User: The target is dihydropteroate synthase from Cytophagales: MANSSPTRLTSSPPTLLSPHGRLLDLRRPQVMGILNLTPDSFFSGSRVASEKDLLTRTEAMLEAGAAVLDLGAYSTRPGADDIPEAEETRRLLPAVEALRKEFPHAFLSADTFRARVAEAAVQAGADLVNDVGGGTLDADMFATVGRLRVPYVLMHLRGTPQTMSKLTEYDGDIVLELLRYFRDQLVALRAAGVVDVLLDPGLGFAKTAAQSHELLRRLPELQMLSLPLLAGLSRKRLVYGPLGLGPEAALNGTTALHMVALQGGARLLRAHDVAEARQTIDLFAHTFPGAE

The starting minibinder is: MLKVEHDKERRLIQVTFPNDESALEKLKRILKILKDIKGVDVSSHEGLTGSLSNYNNSDDSISVRVEDGNVIIIARI

The predicted pose of the binder on its target:
């Protein structure tokens, strides 16, 4: 009997193309290294104190195997201060310029929910916009990223970074509600001409720890939208809270949950600990050959 | 673990998961997602009760079968 087995379905390999000509290949999972340019990051050990420190940390992350460097000047932690657009820009642009100058081939992500900040960062050399607001915090975001032809991370959020911790009541199935949100936002993104999109469930954003764990367990269901998934769980309360620990002790738990995210189909791990995340990806590929 | 695969050229989605004690609940949940998010006509599989020991039912829109201890859903999108 020739060809008696059912045809195996496969997805297209996800590859992102920057407006600057850089490619991010997500056929294998990759690490997005976190560079916080804010004084109130939730893991103070990751805070960047100077341009020299920025360049040193960036070099270390690249040597450890980061495929993307995510620069953020606005803290999205629960309870973080709201800062003006001009202050966000003043912090972010010099960092993007410095990294682009020193590391001309690095794939740089701008972590902002403000369209004008995103545009300035992309013009300064950023290759990706990571928008925790999913377009809901700036009405000009989708048109802006479409005009720039920049890859875009669509994250699920309810409310604002300042109000989101109170907006955790989901009617019925939380995964179905996220899928409806992504579907609706994707319609608007496609209408604006945005081509390359990653989906981020927003673990810890407008979600209890229990809800974040449910989303992590049910991560494969988000693959119904056939877009690459980003998992941002590094040193967050969903990791250390159940263990009775603080973020400074969350590395082991982060590593364990990164393996769950990888098995669930995550293609980009947003992590403070780049070397450890890279090692987890390598072991995932070794243990589950063909899952790539 | 539940697995989702796409064939973009053929416009198919395949979902596979173990046929364990939670399989009927998972099947109902996945059918609702396929209906609500992808617009698949799942009416031939609504109203299911009991275990999925030898279930095999298909139409032009969707196929659901049990094979080798797994539930396999193939949907045309």
């Amino acid at each position: 009997m020739a060809n008696s087995s059912p045809t195996r379905l496969t997805s297209s390999p996800p590859t992102l193309l920057s407006p600057h000509g850089r490619l991010l290949d997500l056929r294998r999972p990759q690490v997005m290294g976190i560079l916080n340019l804010t004084p109130d990051s939730f893991f103070s050990g990751s805070r960047v104190a100077s341009e020299k420190d920025l360049l040193t940390r960036t070099e270390a992350m690249l040597e450890a195997g980061a495929a993307v460097l995510d620069l953020g000047a606005y803290s999205t932690r629960p309870g973080a201060d709201d800062i003006p657009e001009a202050e966000e820009t003043r912090r972010l642009l010099p960092a993007v310029e410095a990294l682009r100058k020193e590391f001309p081939h690095a794939f740089l992500s701008a972590d902002t929910f403000r369209a004008r900040v995103a545009e300035a960062a992309v013009q300064a050399g950023a290759d990706l916009v990571n928008d925790v607001g999913g377009g809901t915090l700036d009405a000009d975001m989708f048109a802006t990223v479409g005009r720039l032809r920049v890859p875009y991370v669509l994250m699920h959020l309810r409310g604002t970074p300042q109000t989101m911790s109170k907006l955790t009541e989901y009617d019925g199935d939380i995964v179905l509600e996220l899928l409806r949100y992504f579907r609706d936002q994707l319609v608007a993104l496609r209408a604006a001409g945005v081509v390359d999109v990653l989906l981020d469930p927003g673990l810890g954003f407008a979600k209890t720890a229990a809800q974040s764990h449910e989303l992590l367990r049910r991560l494969p269901e988000l693959q119904m939208l056939s877009l690459p998934l980003l998992a941002g769980l590094s040193r967050k309360r969903l990791v250390y809270g159940p263990l009775g620990l603080g973020p400074e002790a969350a590395l082991n738990g982060t590593t364990a949950l990164h393996m769950v995210a990888l098995q669930g189909g995550a293609r980009l791990l947003r992590a403070h600990d780049v070397a450890e995340a890279r090692q987890t990806i390598d072991l995932f590929a070794h243990t589950f050959p063909g899952a790539e | 673990m539940l697995k989702v695969e796409h064939d973009k050229e053929r416009r198919l989605i395949q979902v596979t998961f173990p046929n364990d004690e939670s399989a009927l609940e998972k099947l109902k949940r996945i059918l609702k997602i396929l209906k609500d998010i992808k617009g698949v006509d799942v009416s031939s599989h609504e109203g299911l009760t009991g275990s999925l020991s030898n279930y095999n039912n298909s139409d032009d829109s969707i196929s659901v079968r049990v094979e080798d201890g797994n539930v396999i859903i193939i949907a045309r999108i």

Where do they meet?

Reply: Mainly on two helical stretches of the target, Leu176 to Arg183 and Arg218 to Leu225, and on its N-terminal loop. The binder mostly uses its first strand and first helix. Every structure and binding effect described here is computed rather than measured.

User: Is there any binding penalty from changing the binder's Ile30 to Ala?

Reply: Yes, a penalty is predicted. Ile30, in the first helix, rests against the target's Glu221 and Met224. Alanine only grazes Met224, so it is probably too short to cover that surface. The starting design remains the running best.

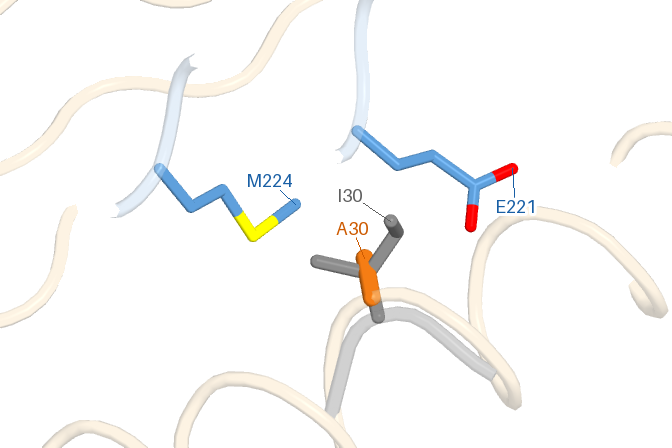
Ile30 to Ala near the target's Glu221 and Met224, with the old side chain gray, the new one orange and target residues blue. Throughout, dashed lines are the polar contacts of just the one model drawn; only those that persist from model to model count as bonds in the text.

User: Is Ile37 to Met harmful or helpful to the complex?

Reply: Very harmful, by prediction. Further along that helix, Ile37 nestles against the target's Leu176, Leu179 and Arg180. With methionine, the binder has no reliable placement. Both residues are hydrophobic, which suggests that shape matters too.

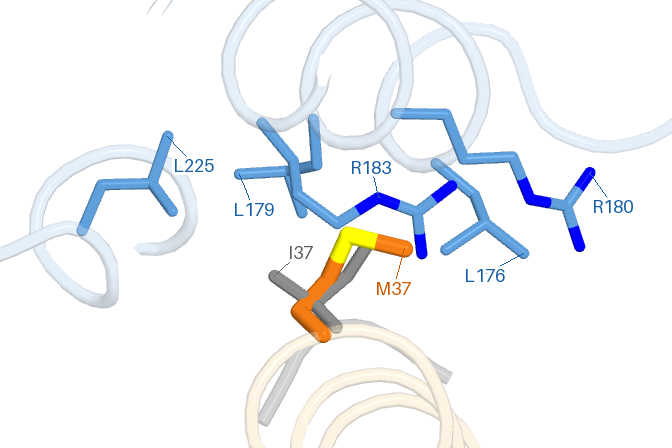
Ile37 to Met near the target's Leu176, Leu179, Arg180, Arg183 and Leu225.

User: If the running best acquires Leu2 to Asn and Glu5 to Lys, which way would binding move?

Reply: Sharply downward, the model predicts. Leu2, in the opening loop, touches the target's Pro220 and Glu221; polar asparagine keeps only Pro220. In the first strand, Lys5 loses glutamate's contact with the target's Leu9, and the binder's Asp7 lets go of it too. Either change could be responsible.

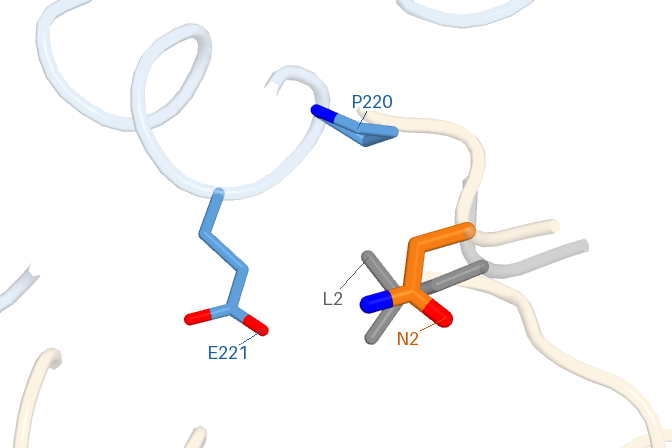
Leu2 to Asn near the target's Pro220 and Glu221.

User: In the model, do Glu5 to Ser and Lys32 to Asn tighten or loosen the complex?

Reply: Neither; predicted binding is about the same, and the pair is not kept. Ser5 loses the target's Leu9. In the helix, Asn32 only brushes the target's Leu176 but removes a positive charge near its Arg180. The binder's Asp36 gains contact with Leu176 and a salt bridge to the target's Arg183. Gains and losses may cancel.

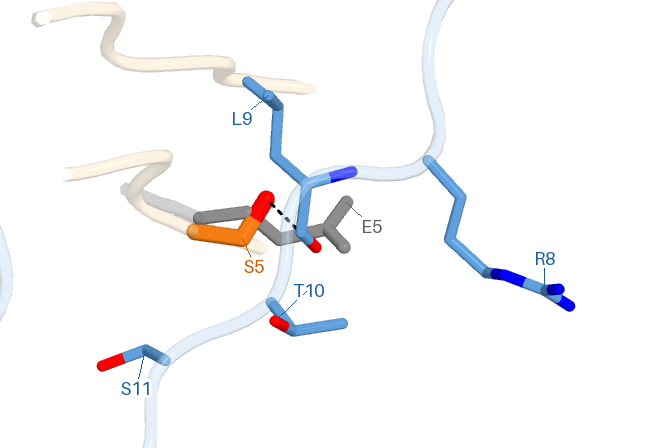
Glu5 to Ser near the target's Arg8, Leu9, Thr10 and Ser11.

User: Do Ile37 to Ala and Glu67 to Lys make a better binder?

Reply: No, a far worse one is predicted, with no dependable pose. Alanine removes most of the side chain that meets the target's Leu176, Leu179 and Arg180. Glu67, in the fourth strand, only skims the target's Pro6. Position 37 is therefore the likelier cause, though this step cannot separate them.

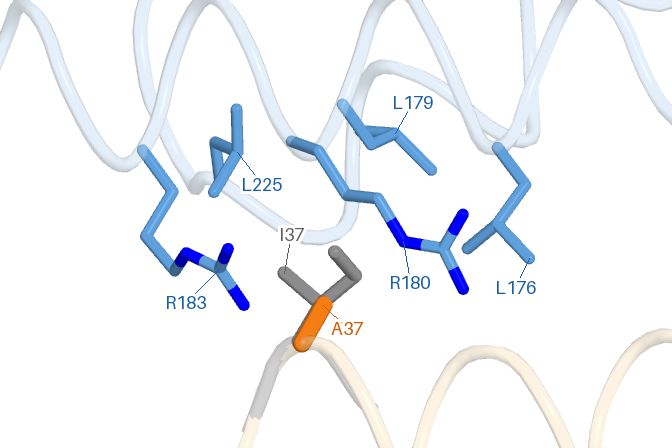
Ile37 to Ala, laid onto the earlier design's pose, near the target's Leu176, Leu179, Arg180, Arg183 and Leu225.

User: Any binding penalty from Asp36 to Glu?

Reply: None; it's a predicted bonus. This helix residue keeps its salt bridge to the target's Arg180, and its backbone still hydrogen-bonds to the target's Arg183. Glutamate also reaches the target's Leu176, so the extra methylene seems to add packing while preserving the charge pair. This becomes the running best.

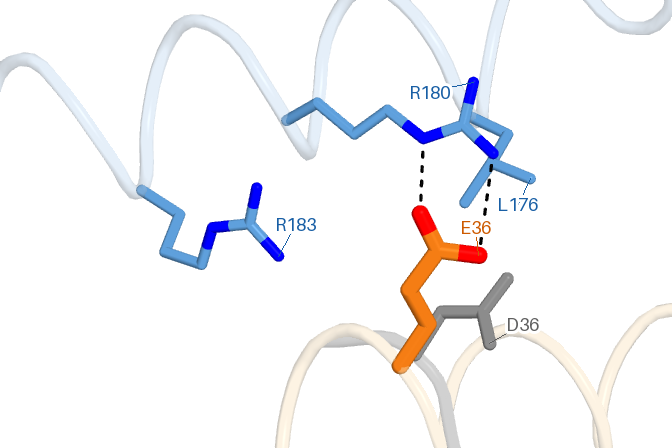
Asp36 to Glu near the target's Leu176, Arg180 and Arg183.

User: Are Gln14 to Phe and Ile37 to Val harmful or helpful together?

Reply: Harmful, in the prediction. Phe14, in the second strand, touches the target's Leu9 as glutamine does. Valine, one carbon smaller than isoleucine, keeps the target's Leu179 but loses Leu176 and Arg180. The binder's Met1 and Asp7 also shed contacts. Reduced reach at 37 is a plausible cause, but it is not isolated.

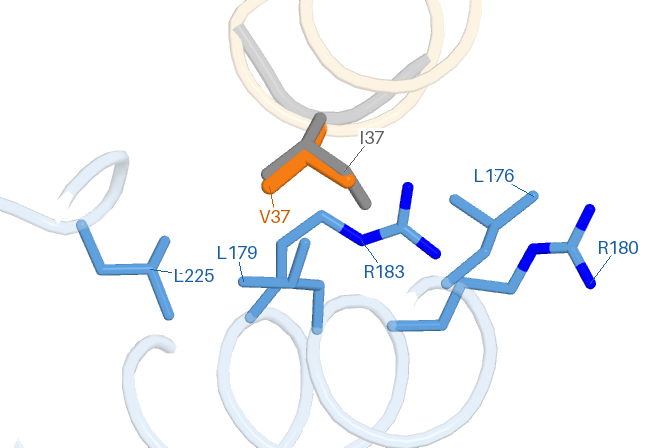
Ile37 to Val near the target's Leu176, Leu179, Arg180, Arg183 and Leu225.

User: Suppose the running best acquires Arg29 to Tyr. Where would binding go?

Reply: Far downward, as modelled. Arg29, in the first helix, forms a salt bridge with the target's Glu221, despite lying against the like-charged Arg218. Tyrosine hydrogen-bonds to both and to the target's Asp173, but cannot form the salt bridge. The binder's His6 also loses its hydrogen bond to the backbone of the target's Gln223, and Leu2 and Glu5 lose contacts. The new bonds apparently do not compensate.

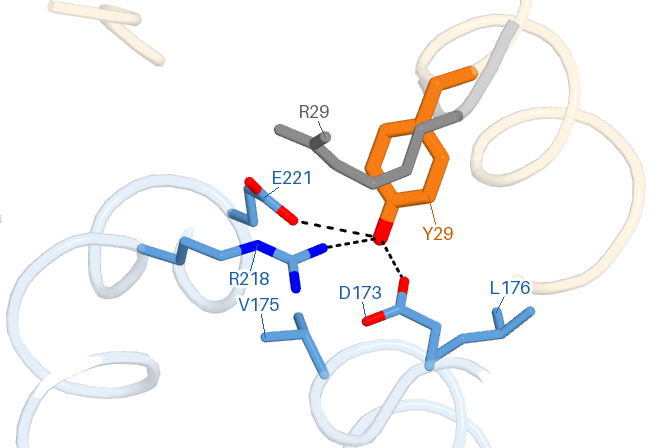
Arg29 to Tyr near the target's Asp173, Val175, Leu176, Arg218 and Glu221.

User: Does Ile37 to Glu tighten or loosen the modelled complex?

Reply: It loosens it greatly, leaving no trustworthy pose. The target's arginines are close, but a carboxylate probably makes a poor substitute for isoleucine against its Leu176 and Leu179.

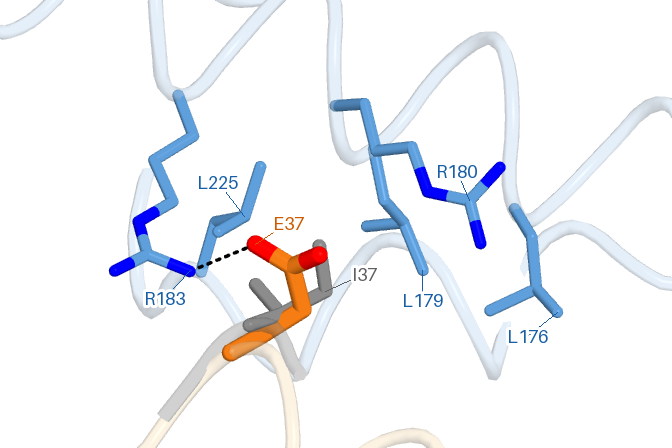
Ile37 to Glu near the target's Leu176, Leu179, Arg180, Arg183 and Leu225.

User: Do Lys8 to Gln and Ile37 to Gln improve the binder?

Reply: No, it is predicted to be much worse, and its placement becomes uncertain. Lys8, in a loop, touches the target's Ser12, while Gln37 replaces the hydrophobic group facing the target's leucines with a polar one. That fits the other results at 37, though Gln8 may contribute.

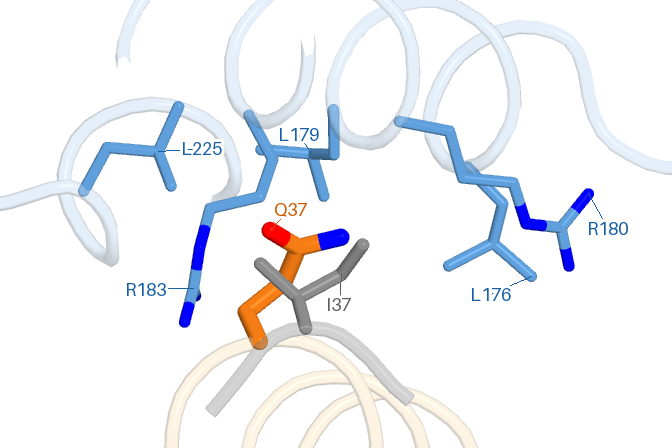
Ile37 to Gln near the target's Leu176, Leu179, Arg180, Arg183 and Leu225.

User: Is there a binding penalty from Met1 to Phe with Asp7 to Leu?

Reply: Yes, a large predicted one. The terminal Met1 lies against the target's Pro220 and Gln263, and Asp7, in the first strand, against its Leu9. Neither replacement holds a stable contact, and the binder shifts position. Added hydrophobic bulk does not ensure a fit, though either change could be at fault.

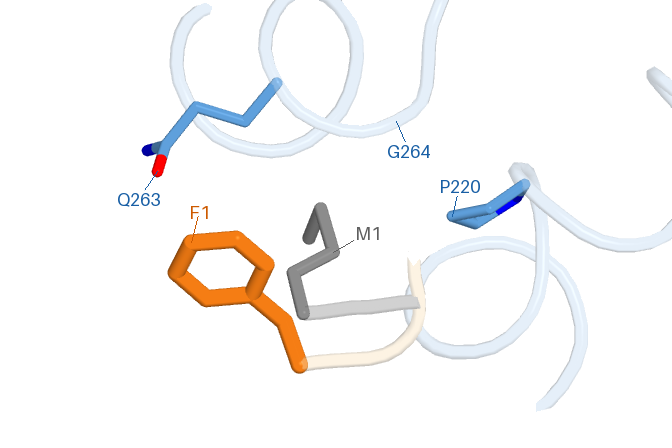
Met1 to Phe near the target's Pro220, Gln263 and Gly264.

User: Is Glu36 to Arg harmful or helpful?

Reply: The prediction is strongly harmful. Arginine still touches the target's Leu176, but the salt bridge to its Arg180 becomes a meeting of positive charges, and the backbone hydrogen bond to its Arg183 disappears. Negative charge appears to matter here.

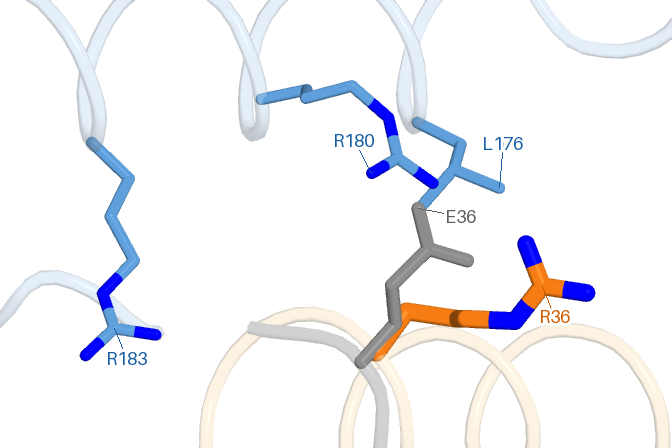
Glu36 to Arg near the target's Leu176, Arg180 and Arg183.

User: If the running best takes on Leu2 to Phe, which direction would binding move?

Reply: Downward, according to the model. Phenylalanine keeps leucine's contacts with the target's Pro220 and Glu221, but the neighbouring Met1 loses the target's Pro220 and Gln263. The ring may displace the binder's terminus, and a new hydrogen bond from its Lys38 to the backbone of the target's Met224 does not seem to offset that.

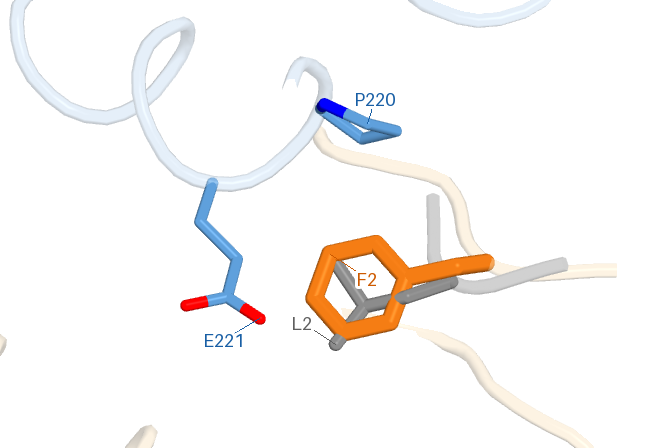
Leu2 to Phe near the target's Pro220 and Glu221.

User: Do Lys8 to Leu and Lys38 to Phe tighten or loosen the computed complex?

Reply: They tighten it, and this becomes the running best. Lys38, in the first helix, scarcely reaches the target's Met224, whereas phenylalanine settles against both Met224 and Leu225, a hydrophobic surface suited to a ring. Leu8 trades lysine's packing on the target's Ser12 for light touches on Ser12 and Ser226. The binder's Ile74 gains contact with the target's Ser5, while Leu2 and Glu5 lose contacts. Phe38 is the likelier contributor, but the gain belongs to the pair.

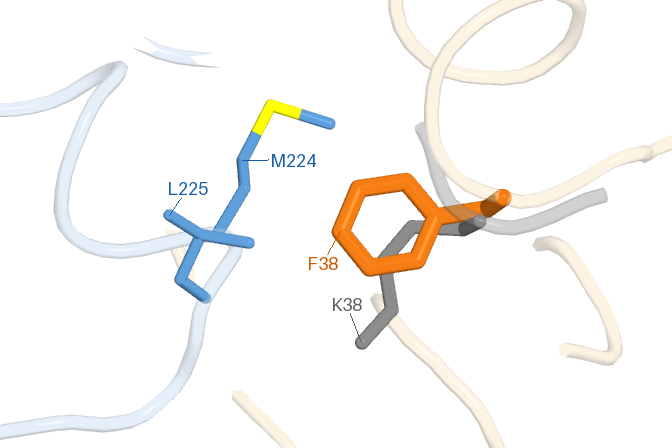
Lys38 to Phe near the target's Met224 and Leu225.

User: Do Asp59 to Thr and Arg76 to Lys make a better binder?

Reply: No, predicted binding is little different, so they are not kept. The original residues, in the third and fifth strands, only graze the target's Met1, and their replacements make no lasting contact. These positions seem peripheral.

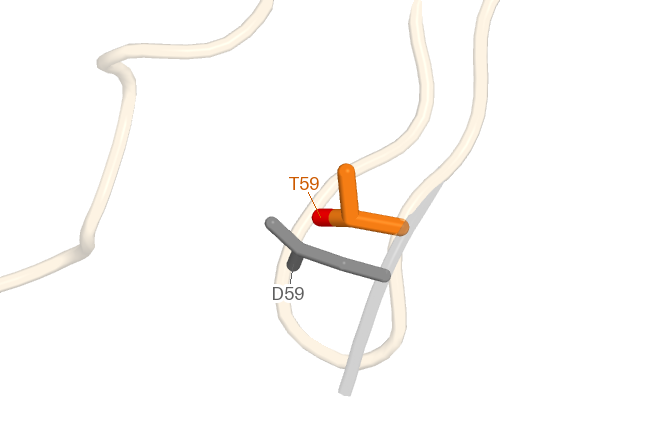
Asp59 to Thr, with no target residue close enough to be drawn.

User: Which design comes out best overall?

Reply: The one carrying Lys8 to Leu, Asp36 to Glu and Lys38 to Phe. It has a confidently modelled interface and is predicted to bind far better than the start.

Its sequence is: MLKVEHDLERRLIQVTFPNDESALEKLKRILKILKEIFGVDVSSHEGLTGSLSNYNNSDDSISVRVEDGNVIIIARI

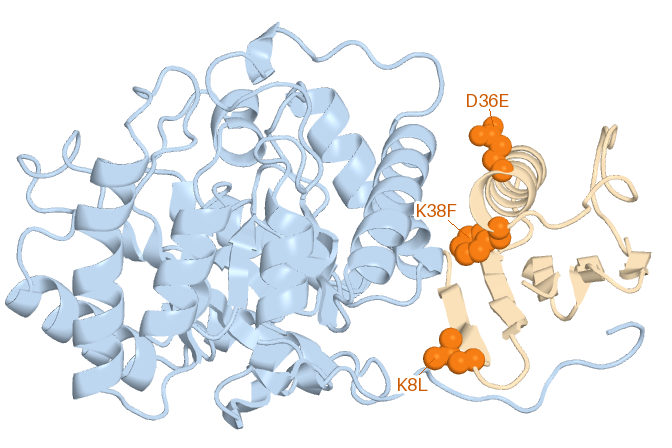
The final complex, with the target pale blue, the binder pale orange and side chains that differ from the start as orange spheres.

User: What does this target want from a binder?

Reply: The predictions favor close hydrophobic packing, flanked by matching charges. Isoleucine at binder position 37 covers the target's Leu176 and Leu179, and every variant replacing it fares worse. The target's Met224 gathers the binder's Val4, His6, Val15, Ile30, Ile33, Leu34 and Phe38, the last arriving together with Leu8. Position 36 favors glutamate, which pairs with the target's Arg180 and reaches Leu176. Arginine is preferred to tyrosine at 29, although its salt bridge is absent from the final model, and Met1 and Leu2 are best left against the target's Pro220.

The predictions argue against shrinking Ile30, replacing Ile37, putting positive charge at 36 or adding aromatic bulk at the binder's N-terminus.